Designing an antibody Fv against a response regulator receiver domain

The target is a response regulator receiver domain-containing protein from Erythrobacteraceae: MKILIVEDEALIALNIRDVLEDCGHQVVEIADDEPSALLAATHYRPDLALVDMRLAGGDSGLEVARKISAMGVAVIFATGNCPGKLVNEVAIGCLHKPLSDAQIVAGVAIAEAVVSEAPPPPPPPGMHMFQ

The starting Fv, numbered sequentially along each chain, is: VH: EVQLVESGGGLVQPGGSLRLSCATSGYTISLYINHWMRQAPGKGLEWVAGILALAGLKSYADSVKGRFTISVDKSKNTLYLQMNSLRAEDTAVYYCAREAKRRYSLGLFYIDVWGQGTLVTVSS VL: DIQMTQSPSSLSASVGDRVTITCRASQDINKKLNWYQQKPGKAPKLLIYYADKLQSGVPSRFSGSGSGTDYTLTISSLQPEDFATYYCQQDNIGPLTFGAGTKVEIK

The predicted pose of the binder on its target:
């Protein structure tokens, strides 16, 4: 899949990228704020975005997710505080930080099943699904 | 029943201006990506511009950048294309189009509804 | 920008023939390819999206295939209403780009 990472902590973003590329996914961009995330989503038209709730300059990951999901981009949150079920129209689910490599792989495998209209595998520990 | 109806086409001189309208119904225009496409007489399809009003995002083909402006009036559910500094090569049928949206069908960015088109002729 | 090379530019066929139209992208487009039908004086109509998914209301004689850079539209048994121009279009990366079209004519 083509994946956008929206994360303002560079070491976290680079680790997520390395894990996903080792699985054969393409990370099209790492964005750290709302303007860069929206430009990347428009230009690269990714299948999935991994979105942190807090971004550079105080930008909101929830607002990024609302806007890019309106484009048809799948969203998984990757955050220390997963939002409640009120965001189920915006995102597939939420990965609770800190993230292990196994949680990243499993979360993205669920997104790949959803994008492909296939039955998703069960979520890993630390992942909250929005139905 | 989603419907898109273009209007505002006509004959205009080179260097002139024209504003196209696309009246939409059956969906909330600001929640979808909407496009202008064009087709010169006897030629193929060309993408002109796109807008996602919810995100404040606009994009333009290089051939029209700086001359054309895409916009949405949410209260009228209407898409616009302001065309300035028109050239003979802008002569075409202009279509408005809606990009499909599915909550979890990501990576599926296809045009599922087109208007019937409005002709713009740029001629001396 | 991604260039879409569509072939042939035109073809002649009889009712009942199997018709194959090809489209090649200048780079891998991850099956992000759509097919449209356009009849003279009419708006384009979506046939196939995501390389091989049939749009609702489109006859099953239309099918799509392909991956990477090479894609194919097939009409298994050509009908009188299928004489039209067909366009491929990529949506993998902006700007959106179309093939030049394939005109399918009566033989």
């Amino acid at each position: 899949m083509k994946i956008l990472i929206v994360e303002d902590e560079a070491l976290i973003a680079l680790n997520i990228r390395d894990v996903l590329e080792d699985c054969g996914h393409q990370v099209v961009e790492i964005a750290d704020d709302e303007p860069s995330a929206l430009l990347a989503a428009t230009h690269y038209r990714p299948d999935l975005a991994l979105v942190d709730m807090r971004l550079a300059g105080g930008d909101s990951g929830l607002e990024v997710a609302r806007k890019i999901s309106a484009m048809g981009v799948a969203v998984i949150f990757a955050t220390g505080n997963c939002p409640g079920k009120l965001v189920n129209e915006v995102a597939i689910g939420c990965l609770h930080k800190p993230l292990s490599d196994a949680q990243i792989v499993a979360g993205v495998a669920i997104a790949e099943a959803v994008v492909s209209e296939a039955p998703p595998p069960p979520p890993p520990p630390g992942m909250h699904m929005f139905q | 029943e989603v419907q898109l109806v273009e209007s505002g086409g006509g004959l205009v001189q080179p260097g002139g201006s024209l504003r196209l309208s696309c009246a939409t119904s059956g969906y909330t225009i600001s929640l979808y990506i909407n496009h202008w496409m064009r087709q010169a007489p006897g030629k193929g399809l060309e993408w002109v511009a796109g807008i996602l009003a919810l995100a404040g995002l606009k994009s333009y083909a290089d051939s029209v950048k700086g001359r054309f402006t895409i916009s949405v009036d949410k209260s009228k559910n209407t898409l616009y294309l302001q065309m300035n500094s028109l050239r003979a090569e802008d002569t075409a049928v202009y279509y408005c189009a809606r990009e499909a949206k599915r909550r979890y069908s990501l990576g599926l960015f296809y045009i599922d509804v087109w208007g019937q088109g409005t002709l713009v002729t740029v001629s001396s | 920008d991604i260039q879409m090379t569509q072939s042939p530019s035109s073809l002649s066929a009889s009712v009942g023939d199997r018709v194959t139209i090809t489209c090649r992208a200048s780079q891998d487009i991850n099956k992000k390819l759509n097919w449209y039908q356009q009849k003279p004086g009419k708006a384009p109509k979506l046939l196939i999206y995501y390389a091989d998914k049939l749009q609702s209301g489109v006859p099953s004689r239309f099918s799509g295939s392909g991956s990477g850079t090479d894609y194919t539209l097939t009409i298994s048994s050509l009908q009188p209403e299928d004489f039209a121009t067909y366009y491929c279009q990529q949506d993998n990366i902006g700007p959106l780009t179309f093939g030049a079209g394939t005109k399918v004519e009566i033989k």

All structures and binding outcomes described here come from computation, not from measurement.

The first variant changes light Asp91 to Trp and light Ile93 to Asn, both in CDR-L3. Predicted affinity decreases. In the parent sequence, the backbone of Asp91 hydrogen-bonds to target Arg45, and Ile93 packs against target His43 and Tyr44. The variant cannot be placed reliably on the target. A bulky indole may crowd the loop, or a polar amide may suit the aromatic patch poorly, but the two effects cannot be separated.

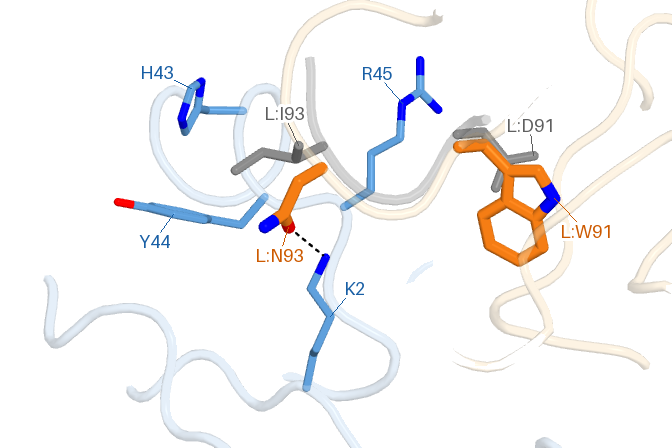
Light Asp91 to Trp and Ile93 to Asn near target His43, Tyr44 and Arg45, with old side chains in gray, new ones in orange and target residues in blue. The close-ups each come from a single predicted structure, whose polar contacts are dashed; a bond that most other predictions lack is treated as absent in the text.

Replacing heavy Ser105 with Pro, in CDR-H3, is predicted to weaken binding. The serine only grazes target Glu117, yet with proline no dependable binding mode emerges. Proline restricts the backbone and lacks an amide hydrogen, so the cost may lie in the shape of the loop.

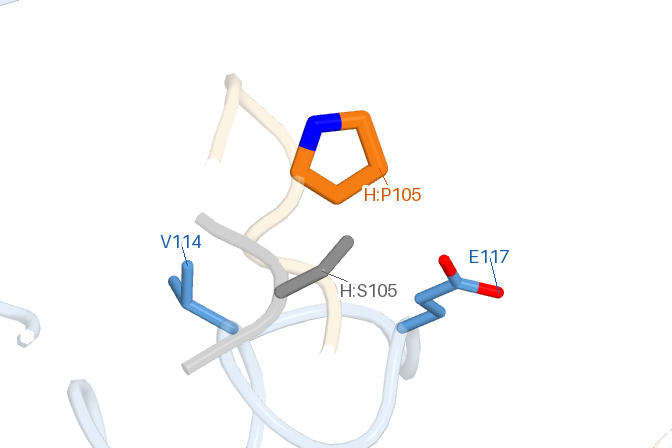
Heavy Ser105 to Pro near target Val114 and Glu117, with the variant laid onto the parent's pose.

Combining heavy Tyr104 to Phe with heavy Ser105 to Pro also gives a predicted loss. Tyr104 hydrogen-bonds to the backbone of target Asn88 and lies against target Ala91, Ile92 and Val114. Phenylalanine keeps the ring but lacks the hydroxyl. The variant's placement is uncertain, and because proline alone has the same effect, little can be concluded about phenylalanine.

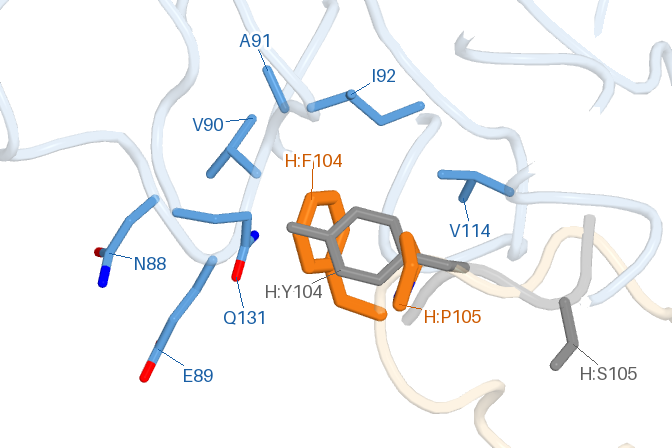
Heavy Tyr104 to Phe and Ser105 to Pro near target Asn88, Ala91, Ile92 and Val114.

With light Ile93 changed to Val, predicted affinity is essentially unchanged. The shorter branched side chain still meets target His43 but no longer reaches Tyr44. Elsewhere, heavy Leu106 gains packing with target Val115, while some contacts lapse, including the bond from heavy Tyr104 to target Asn88. Valine appears tolerated but offers no advantage, so Ile93 stays.

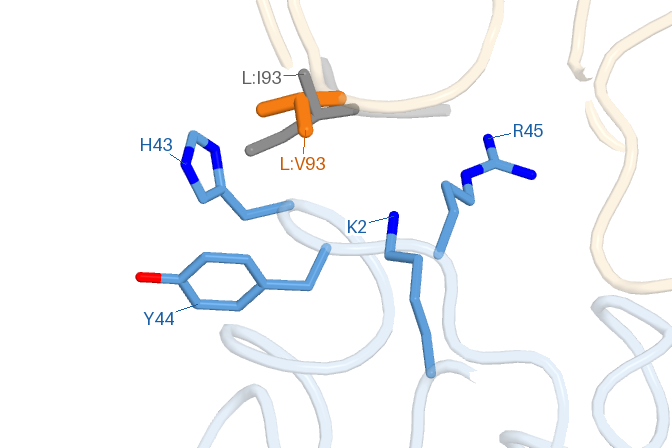
Light Ile93 to Val beside target His43 and Tyr44.

When heavy Gly107 in CDR-H3 is changed to Arg, the modelled interface deteriorates. The glycine sits at the edge of contact with target Asp47 and Gly72. Arginine could in principle pair with the aspartate, but the variant finds no convincing position on the target. The loop may need the small size or backbone freedom of glycine.

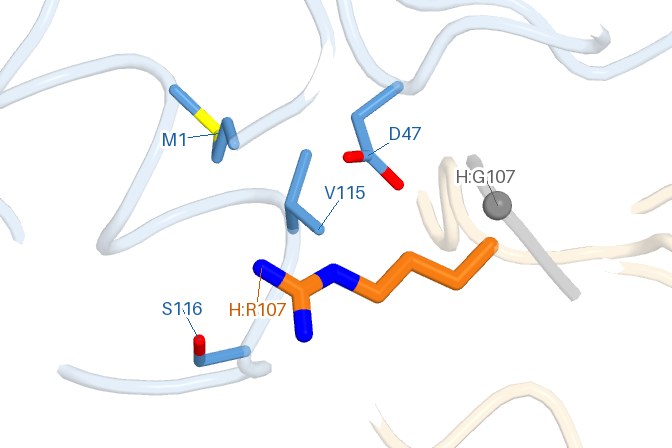
Heavy Gly107 to Arg near target Asp47, Val115 and Ser116.

Heavy Tyr104 to Met, made on its own, decreases predicted affinity. Methionine is hydrophobic, but it has neither the flat ring that covers target Ala91, Ile92 and Val114 nor a hydroxyl to offer Asn88. The complex becomes poorly defined, suggesting that this patch needs more than a flexible nonpolar chain.

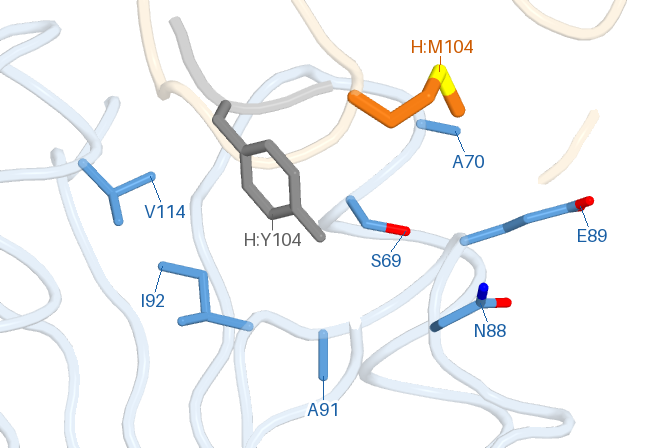
Heavy Tyr104 to Met near target Asn88, Ala91, Ile92 and Val114, with the variant superposed on the parent's pose.

Changing heavy Phe109 to Glu, late in CDR-H3, brings a predicted loss. The phenyl ring rests against target Arg45, which already forms a salt bridge with heavy Glu99. With glutamate, no trustworthy arrangement is obtained. A second carboxylate probably cannot substitute for the ring's packing, and it may repel Glu99.

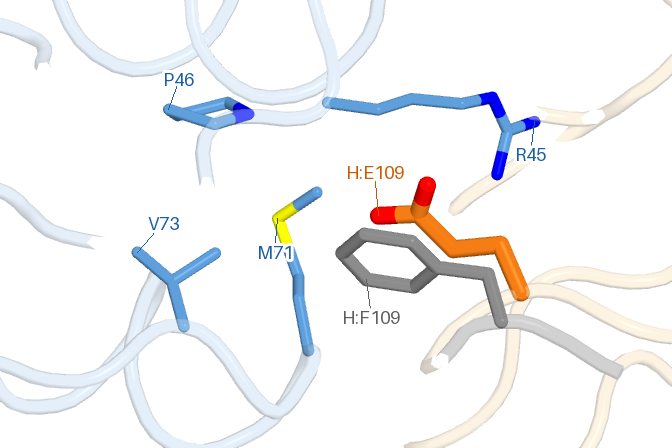
Heavy Phe109 to Glu near target Arg45, Pro46 and Met71.

The next variant pairs heavy Leu52 to Val, in CDR-H2, with light Asp91 to Glu. It is predicted to weaken binding. Leu52 lies against target Met71, which valine may be too short to reach, while glutamate lengthens a residue that binds target Arg45 through its backbone. The variant's docking is unresolved, and either replacement could be responsible.

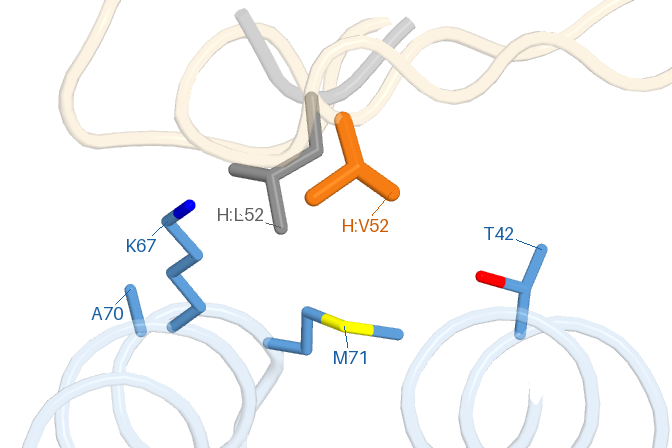
Heavy Leu52 to Val near target Lys67, Ala70 and Met71.

Light Lys32 to Arg, in CDR-L1, increases predicted affinity. Lysine forms a salt bridge with target Asp47. Arginine keeps it, adds a hydrogen bond to the backbone of target Arg45, and packs against target Lys2. The broad guanidinium group can serve several partners at once, which apparently outweighs the nearby positive charge of Lys2. Heavy Tyr104 and Leu106 also gain contacts, with target Ala74 and Val115 respectively, although a little packing is lost elsewhere. This variant becomes the parent sequence.

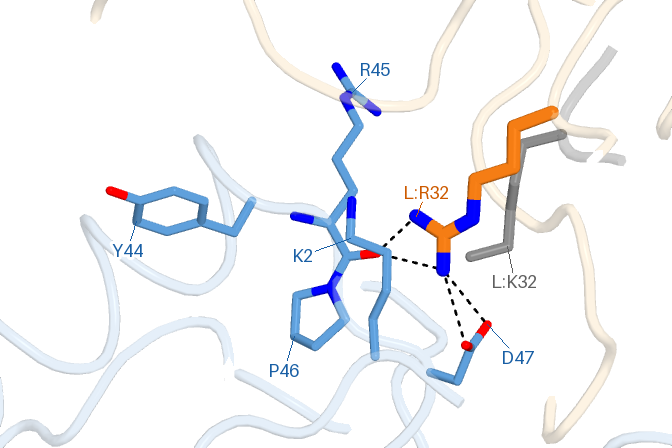
Light Lys32 to Arg among target Lys2, Arg45 and Asp47.

Heavy Leu57 to Gln, in CDR-H2, together with heavy Arg102 to Ser, in CDR-H3, produces a large predicted loss. Leu57 makes a hydrophobic contact with target Leu38, whereas Arg102 only brushes target Gly72. The variant has no well-supported binding mode. Placing a polar amide against a leucine is a plausible cause, though neither replacement is tested alone.

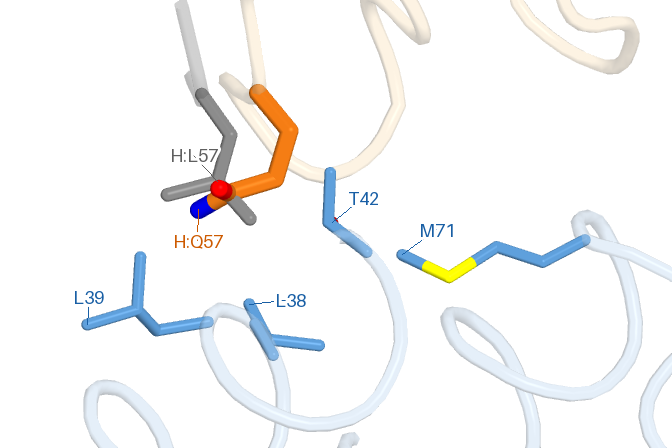
Heavy Leu57 to Gln near target Leu38, Leu39, Thr42 and Met71.

Heavy Arg102 to Thr leaves predicted affinity about where it was. Both residues make only marginal contact with target Gly72. Nearby, heavy Ser105 and Gly107 gain hydrogen bonds to target Gly72 and Asp47 respectively, while heavy Arg103 loses contacts with target Asn88 and Glu89. The long basic side chain at 102 seems dispensable, which points indirectly to Leu57 in the preceding loss. The parent sequence is retained.

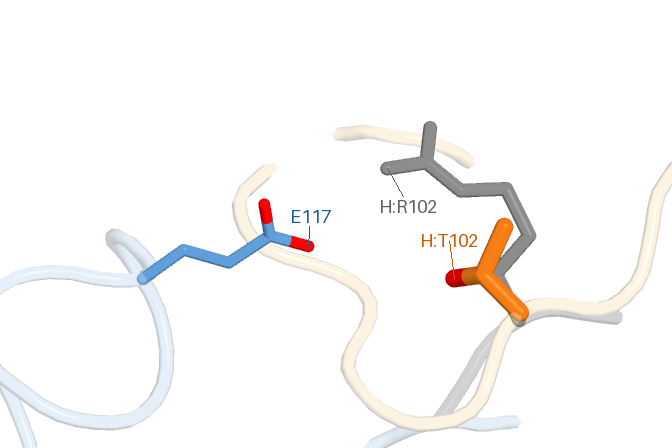
Heavy Arg102 to Thr, shown with target Glu117.

With heavy Lys58 to Thr in CDR-H2 and light Asn30 to Leu in CDR-L1, the modelled interface improves greatly. Position 58 has no persistent target contact in either form. Asn30 only skirts target Lys2 and Gln26, whereas leucine packs against Lys2, presumably along the lysine's hydrocarbon stem. CDR-H3 also adjusts: Ser105 hydrogen-bonds to the backbone of target Gly72, and Tyr104 trades target Ile92 for Val115. Leucine offers the more direct explanation, but the gain belongs to the pair, and both replacements are carried forward.

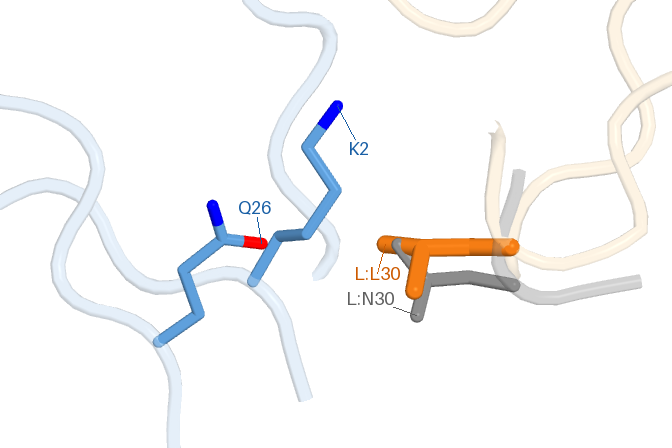
Light Asn30 to Leu beside target Lys2 and Gln26.

Changing heavy Ser59 to Arg, in CDR-H2, and heavy Arg103 to Gly, in CDR-H3, sharply decreases predicted affinity. Arg59 packs against target Thr42, which serine scarcely reaches, but Gly103 gives up the arginine's light contacts around target Asn88 and Glu89. Heavy Ser105 also loses its hydrogen bonds and packing with target Gly72, and new packing elsewhere does not compensate. Glycine may loosen the loop, although a cost from Arg59 cannot be excluded.

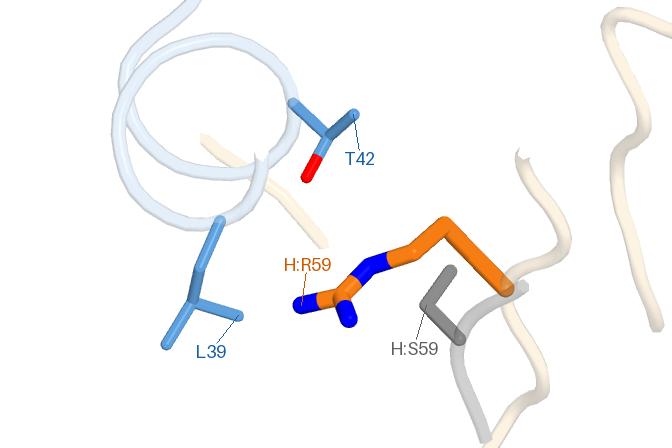
Heavy Ser59 to Arg near target Leu39 and Thr42.

Heavy Ala55 to Val, in CDR-H2, is predicted to strengthen binding. Alanine touches target Lys67, and valine reaches both Lys67 and Ala70 on the same helix. Its extra methyl groups probably fill a shallow nonpolar space. Heavy Tyr104 also regains target Ile92, and heavy Leu106 meets target Asp47. Val55 joins the parent sequence.

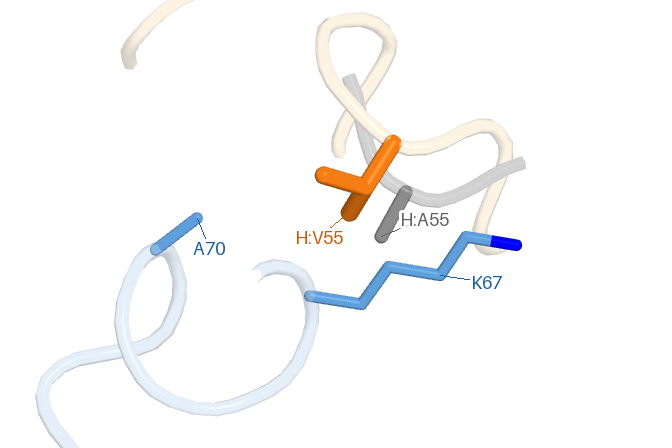
Heavy Ala55 to Val beside target Lys67 and Ala70.

Heavy Ser105 to Pro, made now in this parent sequence, gives a large predicted loss. Here the serine packs against target Gly72 and hydrogen-bonds to its backbone through both main chain and hydroxyl. Proline keeps none of this and only skims target Val115 and Glu117. Since proline is also unfavorable in the starting sequence, which lacks these bonds, it probably distorts the loop as well as removing hydrogen-bond donors.

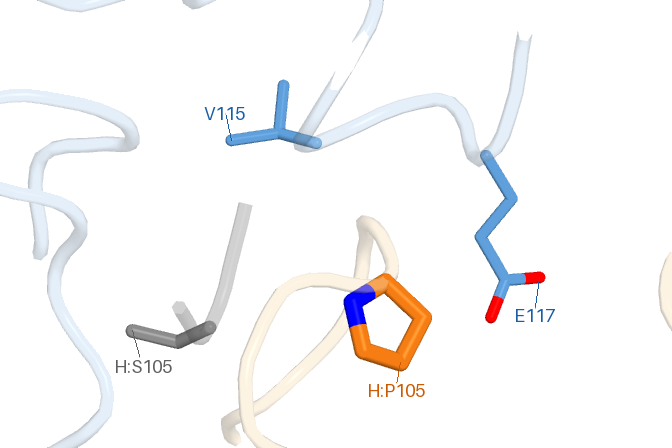
Heavy Ser105 to Pro near target Val115 and Glu117, with the parent laid onto the variant's pose.

Light Asp91 to Ser with light Gly94 to Thr, both in CDR-L3, yields a predicted gain. In this background, position 91 makes only slight contact with target Arg45, whether as aspartate or serine. Thr94 preserves the glycine's main-chain hydrogen bond with target His43 and adds bonds to the histidine side chain, using both its backbone and its hydroxyl. Heavy Ser105 meanwhile shifts its hydroxyl bond from the backbone of target Gly72 to that of Met71. The new bonds to His43 are a likely explanation, though neither replacement is isolated. Both are kept.

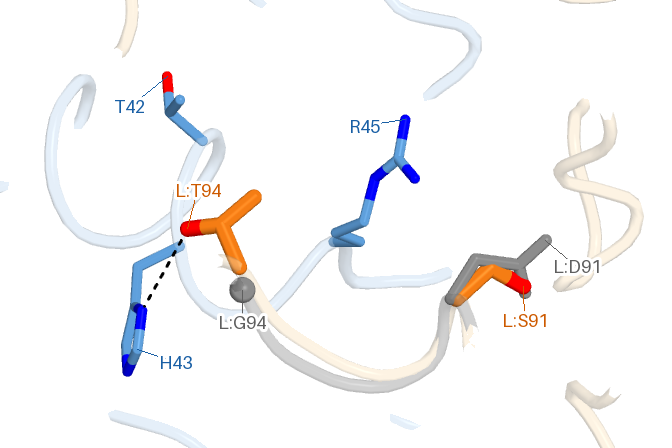
Light Asp91 to Ser and Gly94 to Thr near target Thr42, His43 and Arg45.

This variant is the best design overall, with a confidently modelled interface and a large predicted gain over the start. It carries heavy Val55 and Thr58 and light Leu30, Arg32, Ser91 and Thr94.

Its sequence is: VH: EVQLVESGGGLVQPGGSLRLSCATSGYTISLYINHWMRQAPGKGLEWVAGILALVGLTSYADSVKGRFTISVDKSKNTLYLQMNSLRAEDTAVYYCAREAKRRYSLGLFYIDVWGQGTLVTVSS VL: DIQMTQSPSSLSASVGDRVTITCRASQDILKRLNWYQQKPGKAPKLLIYYADKLQSGVPSRFSGSGSGTDYTLTISSLQPEDFATYYCQQSNITPLTFGAGTKVEIK

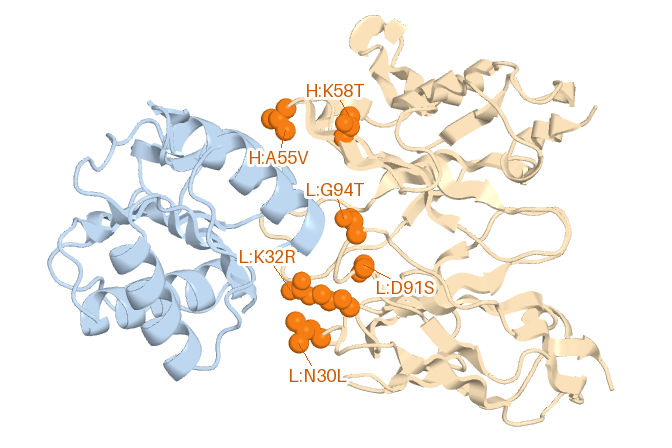
The final complex, with the target in pale blue, the Fv in pale orange and side chains that differ from the start as orange spheres.

Against this target, the predictions favor aliphatic side chains at heavy 52, 55 and 57 to cover the helical surface formed by target Leu38, Lys67, Ala70 and Met71. In CDR-H3, they favor tyrosine at 104 against target Ala74, Ile92, Val114 and Val115, serine at 105 to bind the target backbone at Met71 and Gly72, and glycine at 107 beside target Asp47. Target Arg45 is held by an acid at heavy 99 and an aromatic ring at heavy 109.

On the light chain, the predictions favor arginine at 32 to link target Asp47 with the Arg45 backbone, and a branched hydrophobic residue at 93 against target His43. Leucine at 30 against target Lys2, a small residue at 91 and threonine at 94 bonding to His43 also appear favorable, though each is supported only by paired replacements.

The replacements to avoid, by these predictions, are proline at heavy 105, methionine at heavy 104, arginine at heavy 107 and glutamate at heavy 109. With less certainty, the same applies to a polar residue at heavy 57, glycine at heavy 103 and larger side chains at light 91. Overall, the predictions favor modest additions of packing and hydrogen bonding from the surrounding loops while the shape of CDR-H3 is preserved.